# Tuning a minibinder against a death-on-curing family toxin

The surface covered by this binder was mostly helical, with hydrophobic side chains set among charged ones and a short strand and several loops alongside. It belonged to a death-on-curing family toxin from a type II toxin-antitoxin system of Alphaproteobacteria. The binder was an 81-residue design with three helices.

Target sequence: MTRPKWLPEWLVYEVHEDQIAEHGGAAGVRDAGLLDSALARPLNAFAYGVEDIFDLAALYAAGVVKNHPFVDGNKRTGFILSELFLNANGWSLDAADDDVIASVLLLAGGEWDEQNYAAWLRENASRTAA

Starting binder sequence: SEEEIRRRAERIARRFARLYIRFNGLSSPFARELYEEHADRLFDAAFVYLLAMELSEESGEEISDDEEEEFFRRFRRRRRR

Folding the sequences together gives this model.
Amino acid sequence: MTRPKWLPEWLVYEVHEDQIAEHGGAAGVRDAGLLDSALARPLNAFAYGVEDIFDLAALYAAGVVKNHPFVDGNKRTGFILSELFLNANGWSLDAADDDVIASVLLLAGGEWDEQNYAAWLRENASRTAA
Amino acid sequence: SEEEIRRRAERIARRFARLYIRFNGLSSPFARELYEEHADRLFDAAFVYLLAMELSEESGEEISDDEEEEFFRRFRRRRRR
């Protein structure tokens, strides 16, 4: 009942536009092992007792942003996965686009760790409207 | 409600499309077409996913990843031109 609603792999590939192979596209996943590792991070953390939705969302973002599993678009993909995860679990992100871009760049550049990013998500989220 | 999920998926999809434009520095009339294409693609995925999560919660039954993906593929085929 309180189990997080995880992001399925098909959704992750669809979110990353370079993976749409409707025309036999070439570029997409640079390293499938790194992608699997990135997607496992929030599930592993949950298994070890991390239940905070914002901490788990931040692990999705950090995994993709830092592991660089895709040829391109890792920053925007990492962010959108965190937003989709929050939404599926009852939280809307109310940040302006410029603030989103700044936060993702801080995470990607190492100025922020996962905890910094999670705190930012928490500060800018509200419960979804009924 | 399905309408609320549609609205949330639309917001998310449009933000993603804006971020695509911003990260790639696009500013031409061509950028508008790319924006719409990216927004449409993400909307389909986000809507199906969020709807599946709401339906699963309402029923108390899990919807498998394979079932979600199949529904998504059918949903997208019906929307393609």
């Amino acid at each position: 009942m309180t189990r997080p609603k995880w992001l399925p792999e098909w959704l992750v590939y669809e979110v990353h536009e370079d993976q749409i192979a409707e025309h036999g596209g070439a570029a997409g996943v640079r390293d499938a092992g790194l992608l699997d590792s990135a997607l496992a991070r929030p599930l592993n953390a949950f298994a070890y007792g991390v239940e905070d939705i914002f901490d788990l969302a931040a692990l999705y973002a950090a995994g993709v942003v830092k592991n660089h599993p895709f040829v391109d678009g890792n920053k925007r993909t990492g962010f959108i996965l965190s937003e989709l995860f929050l939404n599926a679990n009852g939280w809307s992100l109310d940040a302006a686009d410029d603030d989103v871009i700044a936060s993702v760049l801080l995470l990607a550049g190492g100025e922020w760790d996962e905890q910094n990013y999670a705190a930012w998500l928490r500060e800018n989220a509200s419960r979804t409207a009924a | 409600s399905e309408e609320e999920i549609r609205r949330r998926a639309e917001r998310i999809a449009r933000r993603f499309a804006r971020l695509y434009i911003r990260f790639n520095g696009l500013s031409s009339p061509f950028a508008r077409e790319l924006y719409e294409e990216h927004a449409d693609r993400l909307f389909d995925a986000a809507f199906v996913y969020l709807l599946a999560m709401e339906l699963s919660e309402e029923s108390g039954e899990e919807i498998s990843d394979d079932e979600e993906e199949e529904f998504f593929r059918r949903f997208r085929r019906r929307r393609r031109r």

All structures and binding changes described here came from computational prediction, and none was measured in the lab. Each mutant was made from the current lead, initially the starting design, and compared with it. Substitutions always refer to the binder.

## Helices 1 and 3 against the target

The substitution p.Arg15His, in helix 1, was predicted to be severely damaging. Binder Arg15 had rested against target Phe79, formed salt bridges with target Glu83 and Asp97, and hydrogen-bonded to the target backbone at Leu93 and Ala95. With histidine, no reliable complex was obtained. A shorter, mostly neutral side chain probably could not span this network.

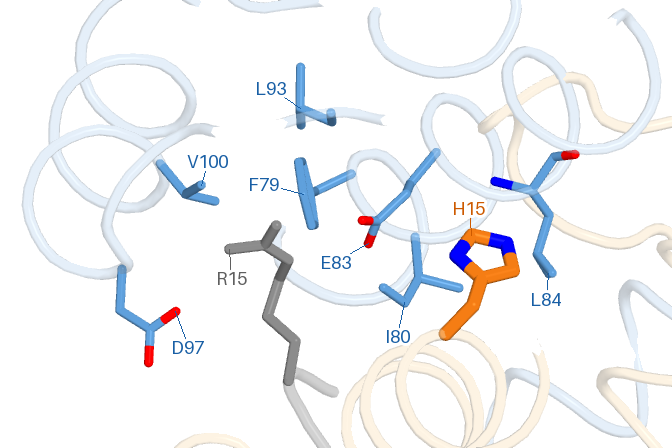
The p.Arg15His site, with the old side chain in gray, the new one in orange and target residues, including Phe79, Glu83 and Asp97, in blue. These views use one predicted model apiece and draw its polar contacts as dashes; some don't hold up in repeat predictions, and the text doesn't count them.

In helix 3, p.Phe72Gln was predicted to be highly damaging. Binder Phe72 had lain against target Trp10 and Glu14, whereas glutamine touched only the tryptophan. Binder Val48 and Glu69 also lost contact with that ring, and new contacts from binder Phe75 and Arg79 to target Glu14 did not compensate. The phenyl ring may have organized the packing around the tryptophan.

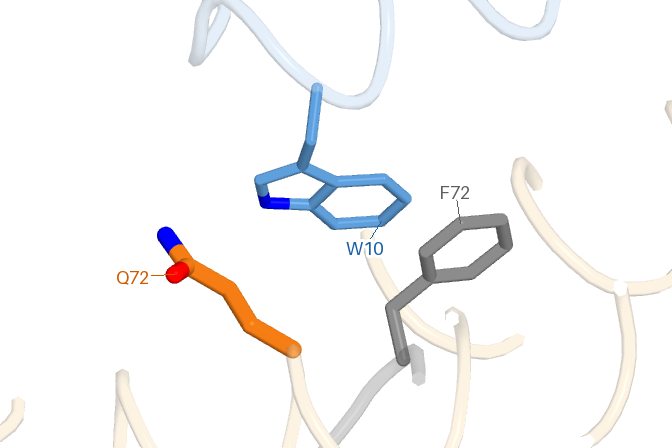
The p.Phe72Gln site beside target Trp10.

Severe damage was predicted for p.Ile12Arg, in helix 1. The isoleucine had nestled among target Glu83, Leu84 and Asn87, and the mutant could not be placed with confidence. Despite the nearby glutamate, the site seemed poorly suited to a long, charged side chain.

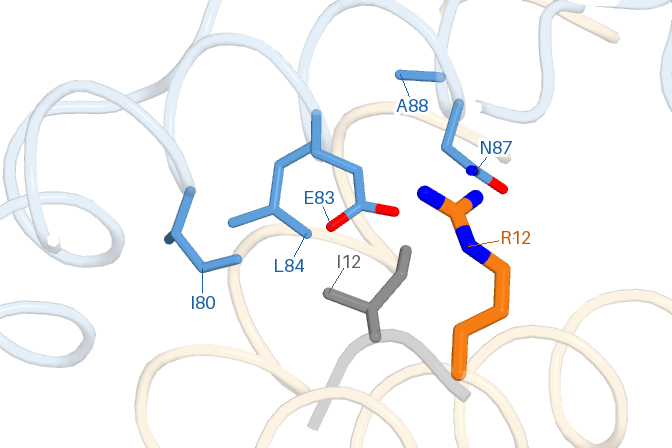
The p.Ile12Arg site with target Ile80, Glu83, Leu84 and Asn87.

A mutant combining p.Leu19Phe and p.Arg76His was predicted to be damaging. Phenylalanine kept the leucine's contacts with target Phe79, Val100 and Ile101 and also reached target Asp97. In helix 3, histidine gave up the salt bridges from binder Arg76 to target Glu14 and Glu22. Either the extra bulk or the lost charge could have been responsible.

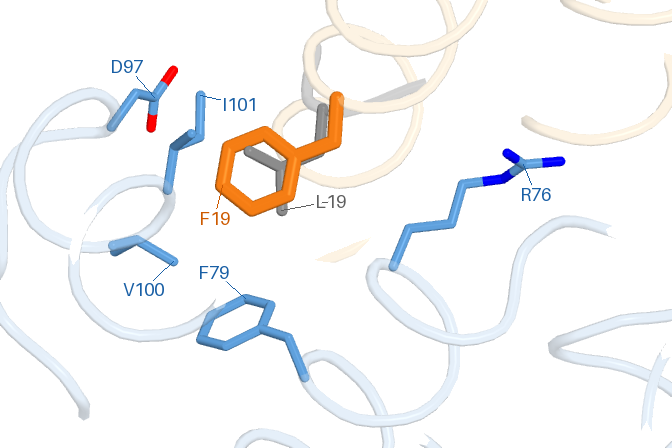
The p.Leu19Phe site with target Phe79, Asp97, Val100 and Ile101.

Together, p.Arg15Leu and p.Arg76Lys were predicted to be strongly damaging. No dependable binding arrangement emerged. Lysine preserved the charge in helix 3, while leucine could supply none of the polar side-chain bonds of binder Arg15. That chemistry and the earlier histidine result cast suspicion on position 15, although the pair was not separated.

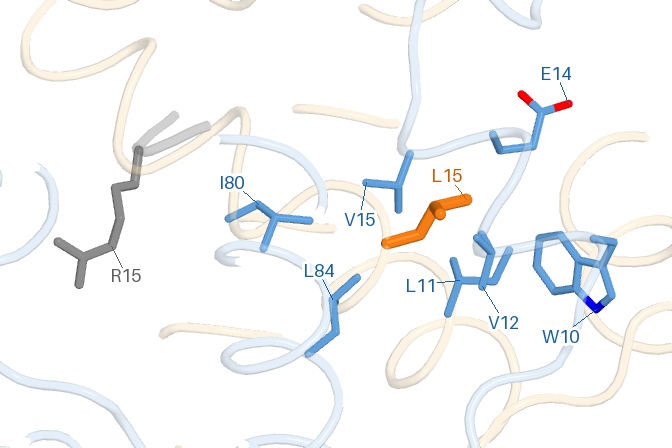
A view of p.Arg15Leu, with target residues including Trp10, Glu14, Ile80 and Leu84.

## The target's N-terminal region

The pair p.Met53Trp and p.Glu69Val was predicted to be tolerated, with essentially no change. Tryptophan in helix 2 took over the methionine's contact with target Lys5, and valine in helix 3 lay against target Trp10 as glutamate had. Elsewhere, gains such as binder Leu42 meeting target Ile80 came with losses such as the salt bridge from binder Arg73 to target Glu14. Both positions may be permissive, or their effects may have cancelled. Neither substitution was kept.

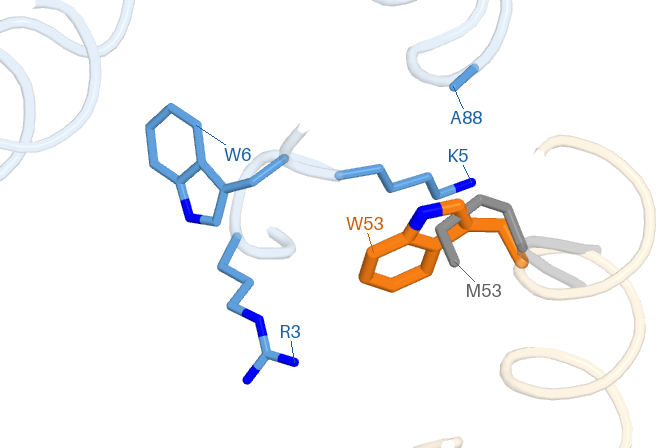
The p.Met53Trp site with target Arg3, Lys5, Trp6 and Ala88.

## Along the binding face of helix 1

Combining p.Arg22Tyr with p.Arg76Tyr was predicted to be very damaging. Binder Tyr22 still touched target Ile101 but lacked the arginine's salt bridge to target Asp98. Binder Tyr76 found no lasting partner to replace the bridges to target Glu14 and Glu22. Removing positive charge opposite separate acidic patches plausibly explained the large setback.

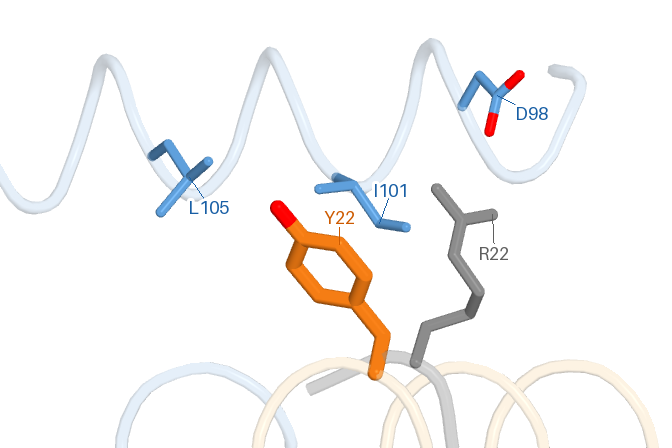
The p.Arg22Tyr site with target Asp98, Ile101 and Leu105.

On its own, p.Arg22His was predicted to be damaging. Like tyrosine, histidine retained contact with target Ile101 and lost the bridge to target Asp98. A new salt bridge from binder Arg14 to target Asp97 did not rescue it. This single substitution suggested that position 22 needed charge as well as packing.

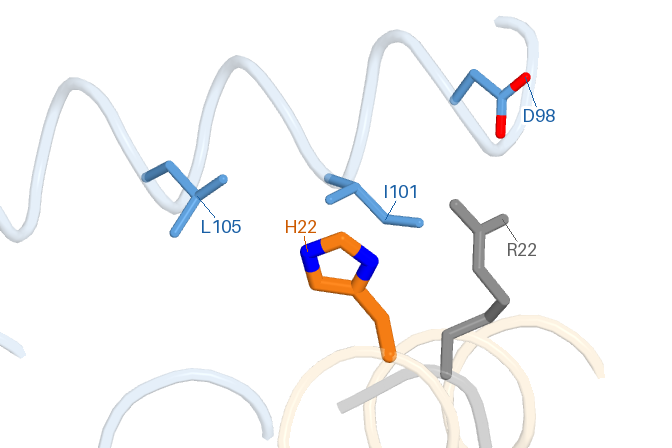
The p.Arg22His site with target Asp98, Ile101 and Leu105.

The mutant carrying p.Tyr20Asp and p.Glu68Gly was predicted to be damaging. Binder Tyr20 had leaned on target Glu17 and Arg76, and aspartate kept only the arginine contact, adding a salt bridge to it. In helix 3, glycine scarcely reached target Trp10, where glutamate had both packed and hydrogen-bonded. Lost contact at either site, or glycine's tendency to loosen helices, may have outweighed the new charge pair.

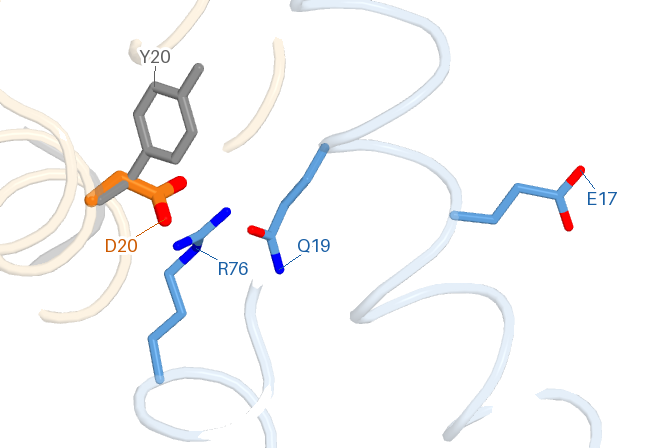
The p.Tyr20Asp site with target Glu17, Gln19 and Arg76.

For p.Phe23Tyr, the predicted effect was severely damaging. Binder Phe23 had fitted against target Lys75, Arg76 and Ile101, but the mutant had no trustworthy placement. Lysine and arginine have hydrocarbon stems that can cradle a ring, and the added hydroxyl may have lacked room or a bonding partner there.

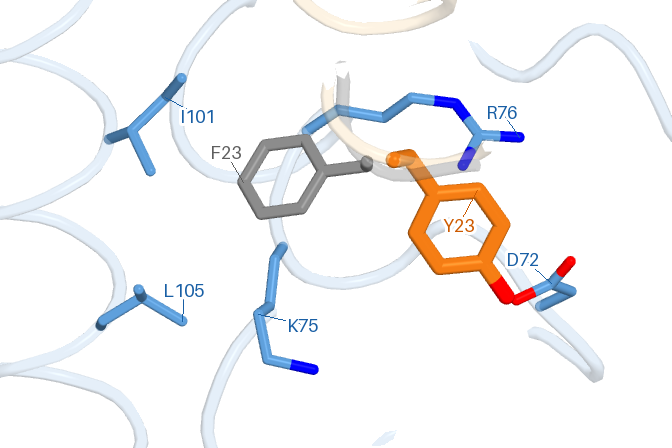
The p.Phe23Tyr site with target Lys75, Arg76 and Ile101.

The substitution p.Ile12Thr was predicted to be highly damaging. Threonine kept contact with target Leu84, touched target Ile80 instead of Glu83, and hydrogen-bonded to target Asn87, while binder Arg8 lost its bond to that asparagine's side chain. Read alongside the arginine mutant, this suggested that a snug nonpolar fit mattered more here than a new hydrogen bond.

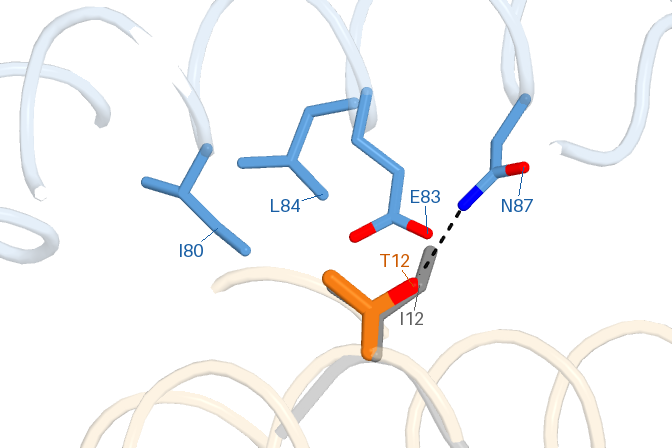
The p.Ile12Thr site with target Ile80, Glu83, Leu84 and Asn87.

## Around target Lys5 and Arg76

In helix 2, p.Glu57Asp was predicted to be tolerated, leaving the design about level with the current lead. The shorter acid preserved the salt bridge to target Lys5, whose flexible side chain could presumably meet either length. The starting design remained the current lead.

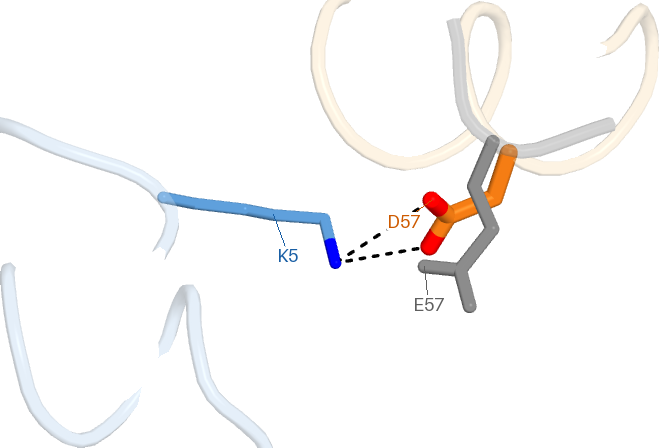
The p.Glu57Asp site beside target Lys5.

Pairing p.Phe16Asp with p.Glu57Asp was predicted to be advantageous. In helix 1, binder Phe16 had contacted target Val15, Arg76 and Ile80. Aspartate let go of the valine, stayed against the others and formed a salt bridge with target Arg76, which also gained a hydrogen bond from binder His38. Binder Asp57 again paired with target Lys5.

Because p.Glu57Asp alone had changed little, the gain most likely came from position 16, where an acid complemented a positive charge that the ring had merely touched. This mutant became the current lead, and both substitutions were carried forward.

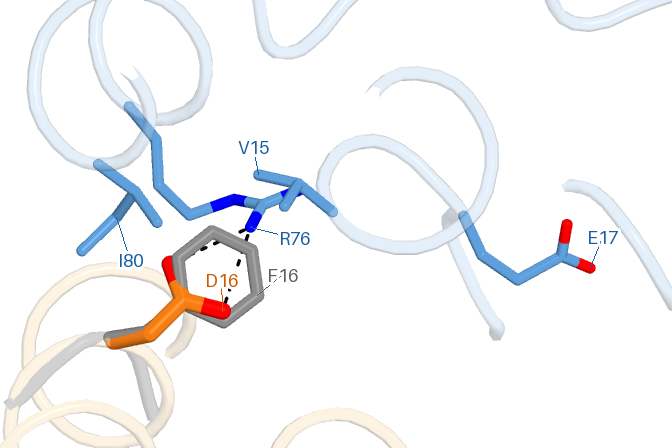
The p.Phe16Asp site with target Val15, Arg76 and Ile80.

On this background, p.Tyr20Val was predicted to be damaging. In the current lead, binder Tyr20 had hydrogen-bonded to target Asp18 and the backbone of target Ile20, while resting on target Ile20 and Arg76. Valine kept only the arginine contact. Like aspartate earlier, it was probably too short to cover the same surface.

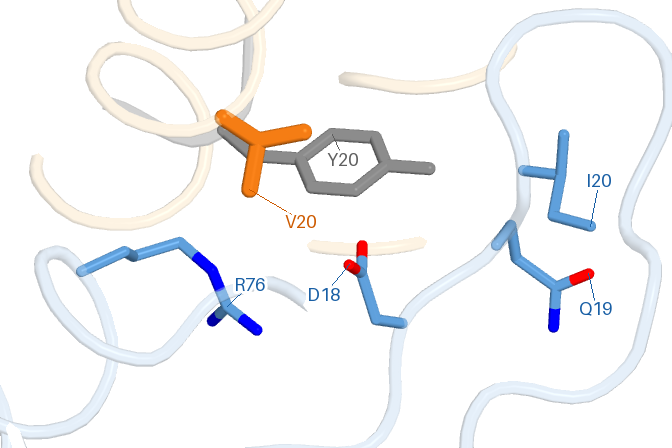
The p.Tyr20Val site with target Asp18, Gln19, Ile20 and Arg76.

A strongly damaging effect was predicted for p.Phe23Glu. The ring that had lain against target Lys75, Arg76 and Ile101 was gone, and the complex could not be modelled reliably. As with tyrosine, the result suggested a need for a nonpolar ring. Nearby positive charges were evidently not enough to make a site suit an acid.

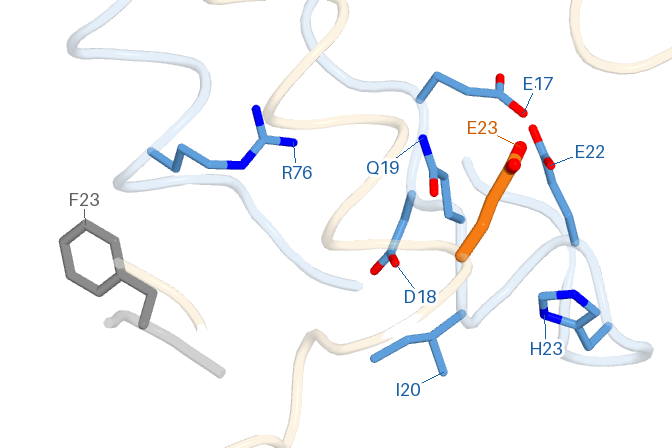
A view of p.Phe23Glu, with target residues including Gln19, Glu22, His23 and Arg76.

## The target helices bearing Trp10 and Leu84

Introduced together, p.Ile12Trp and p.Glu68Asp were predicted to be severely damaging. The mutant gave no credible complex to inspect. Tryptophan may have overfilled the isoleucine's place among target Glu83, Leu84 and Asn87, while aspartate may have fallen short of target Trp10. The earlier sensitivity of position 12 made it a suspect, but neither substitution was tried alone.

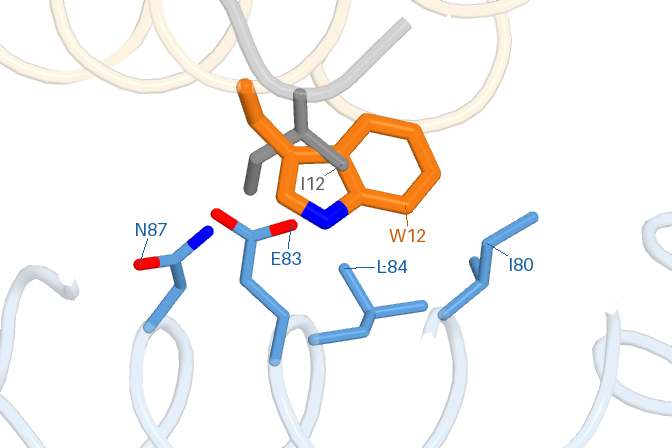
The p.Ile12Trp site with target Ile80, Glu83, Leu84 and Asn87.

The substitution p.Glu68Gln was predicted to be advantageous. Glutamine lay against target Trp10 and hydrogen-bonded to it just as glutamate had, so the contacts did not explain the gain. One possibility was that it removed charge from an acid-rich stretch of helix 3 while keeping the reach that glycine and aspartate lacked. It was carried forward into the current lead.

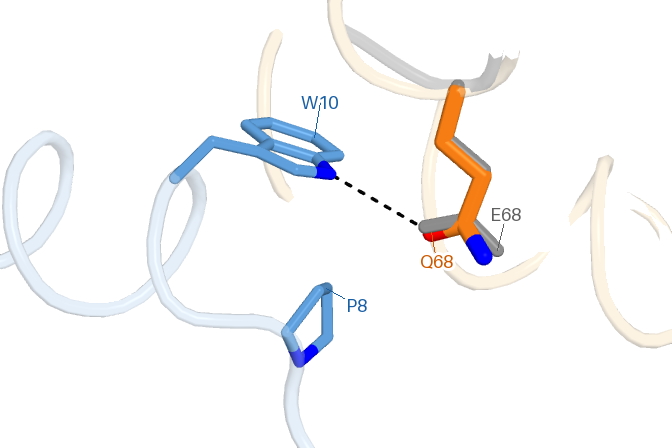
The p.Glu68Gln site with target Pro8 and Trp10.

## Along helix 2

A mutant with p.His38Thr and p.Asp57Tyr was predicted to be damaging. Threonine replaced the histidine's packing against target Gln19 with a hydrogen bond. Tyrosine lost the salt bridge to target Lys5 and made no consistent contact in its place. Losing a bridge that both acids had maintained was a plausible cause, though position 38 could also have contributed.

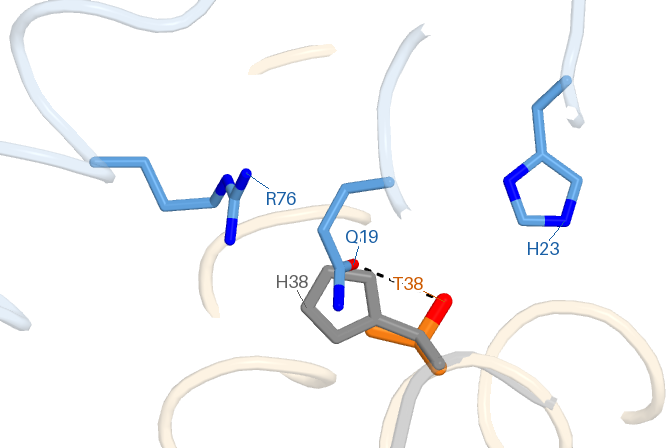
The p.His38Thr site with target Gln19, His23 and Arg76.

## The interface as a whole

The best design overall carried p.Phe16Asp, p.Glu57Asp and p.Glu68Gln. It was predicted to bind better than the starting design, and its interface was modelled with confidence.

Final binder sequence: SEEEIRRRAERIARRDARLYIRFNGLSSPFARELYEEHADRLFDAAFVYLLAMELSDESGEEISDDEQEEFFRRFRRRRRR

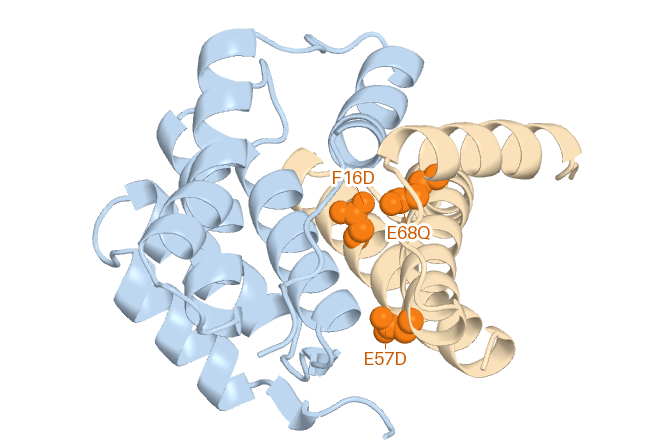
The whole final complex, with the target in pale blue, the binder in pale orange and the side chains that differ from the start as orange spheres.

The predictions favored a binder anchored by helix 1. They called for a medium-sized hydrophobic side chain such as isoleucine at position 12, arginine at 15 to reach target Glu83, Asp97 and the neighboring backbone, and phenylalanine at 23. Around these anchors, they favored aspartate at 16 facing target Arg76, the long reach of tyrosine at 20, and arginine at 22 facing target Asp98.

Around target Trp10, the predictions favored phenylalanine at binder position 72 and neutral glutamine at 68. Support for keeping binder Leu19, binder Arg76 and an acid at 57 was less direct, since each was removed only alongside another substitution. Binder positions 53 and 69 accepted a joint change that preserved their packing.

The changes to avoid, by these predictions, were polar or oversized side chains at binder position 12, added polarity at 23 or 72, shortening at 20, and loss of arginine at 15 or 22.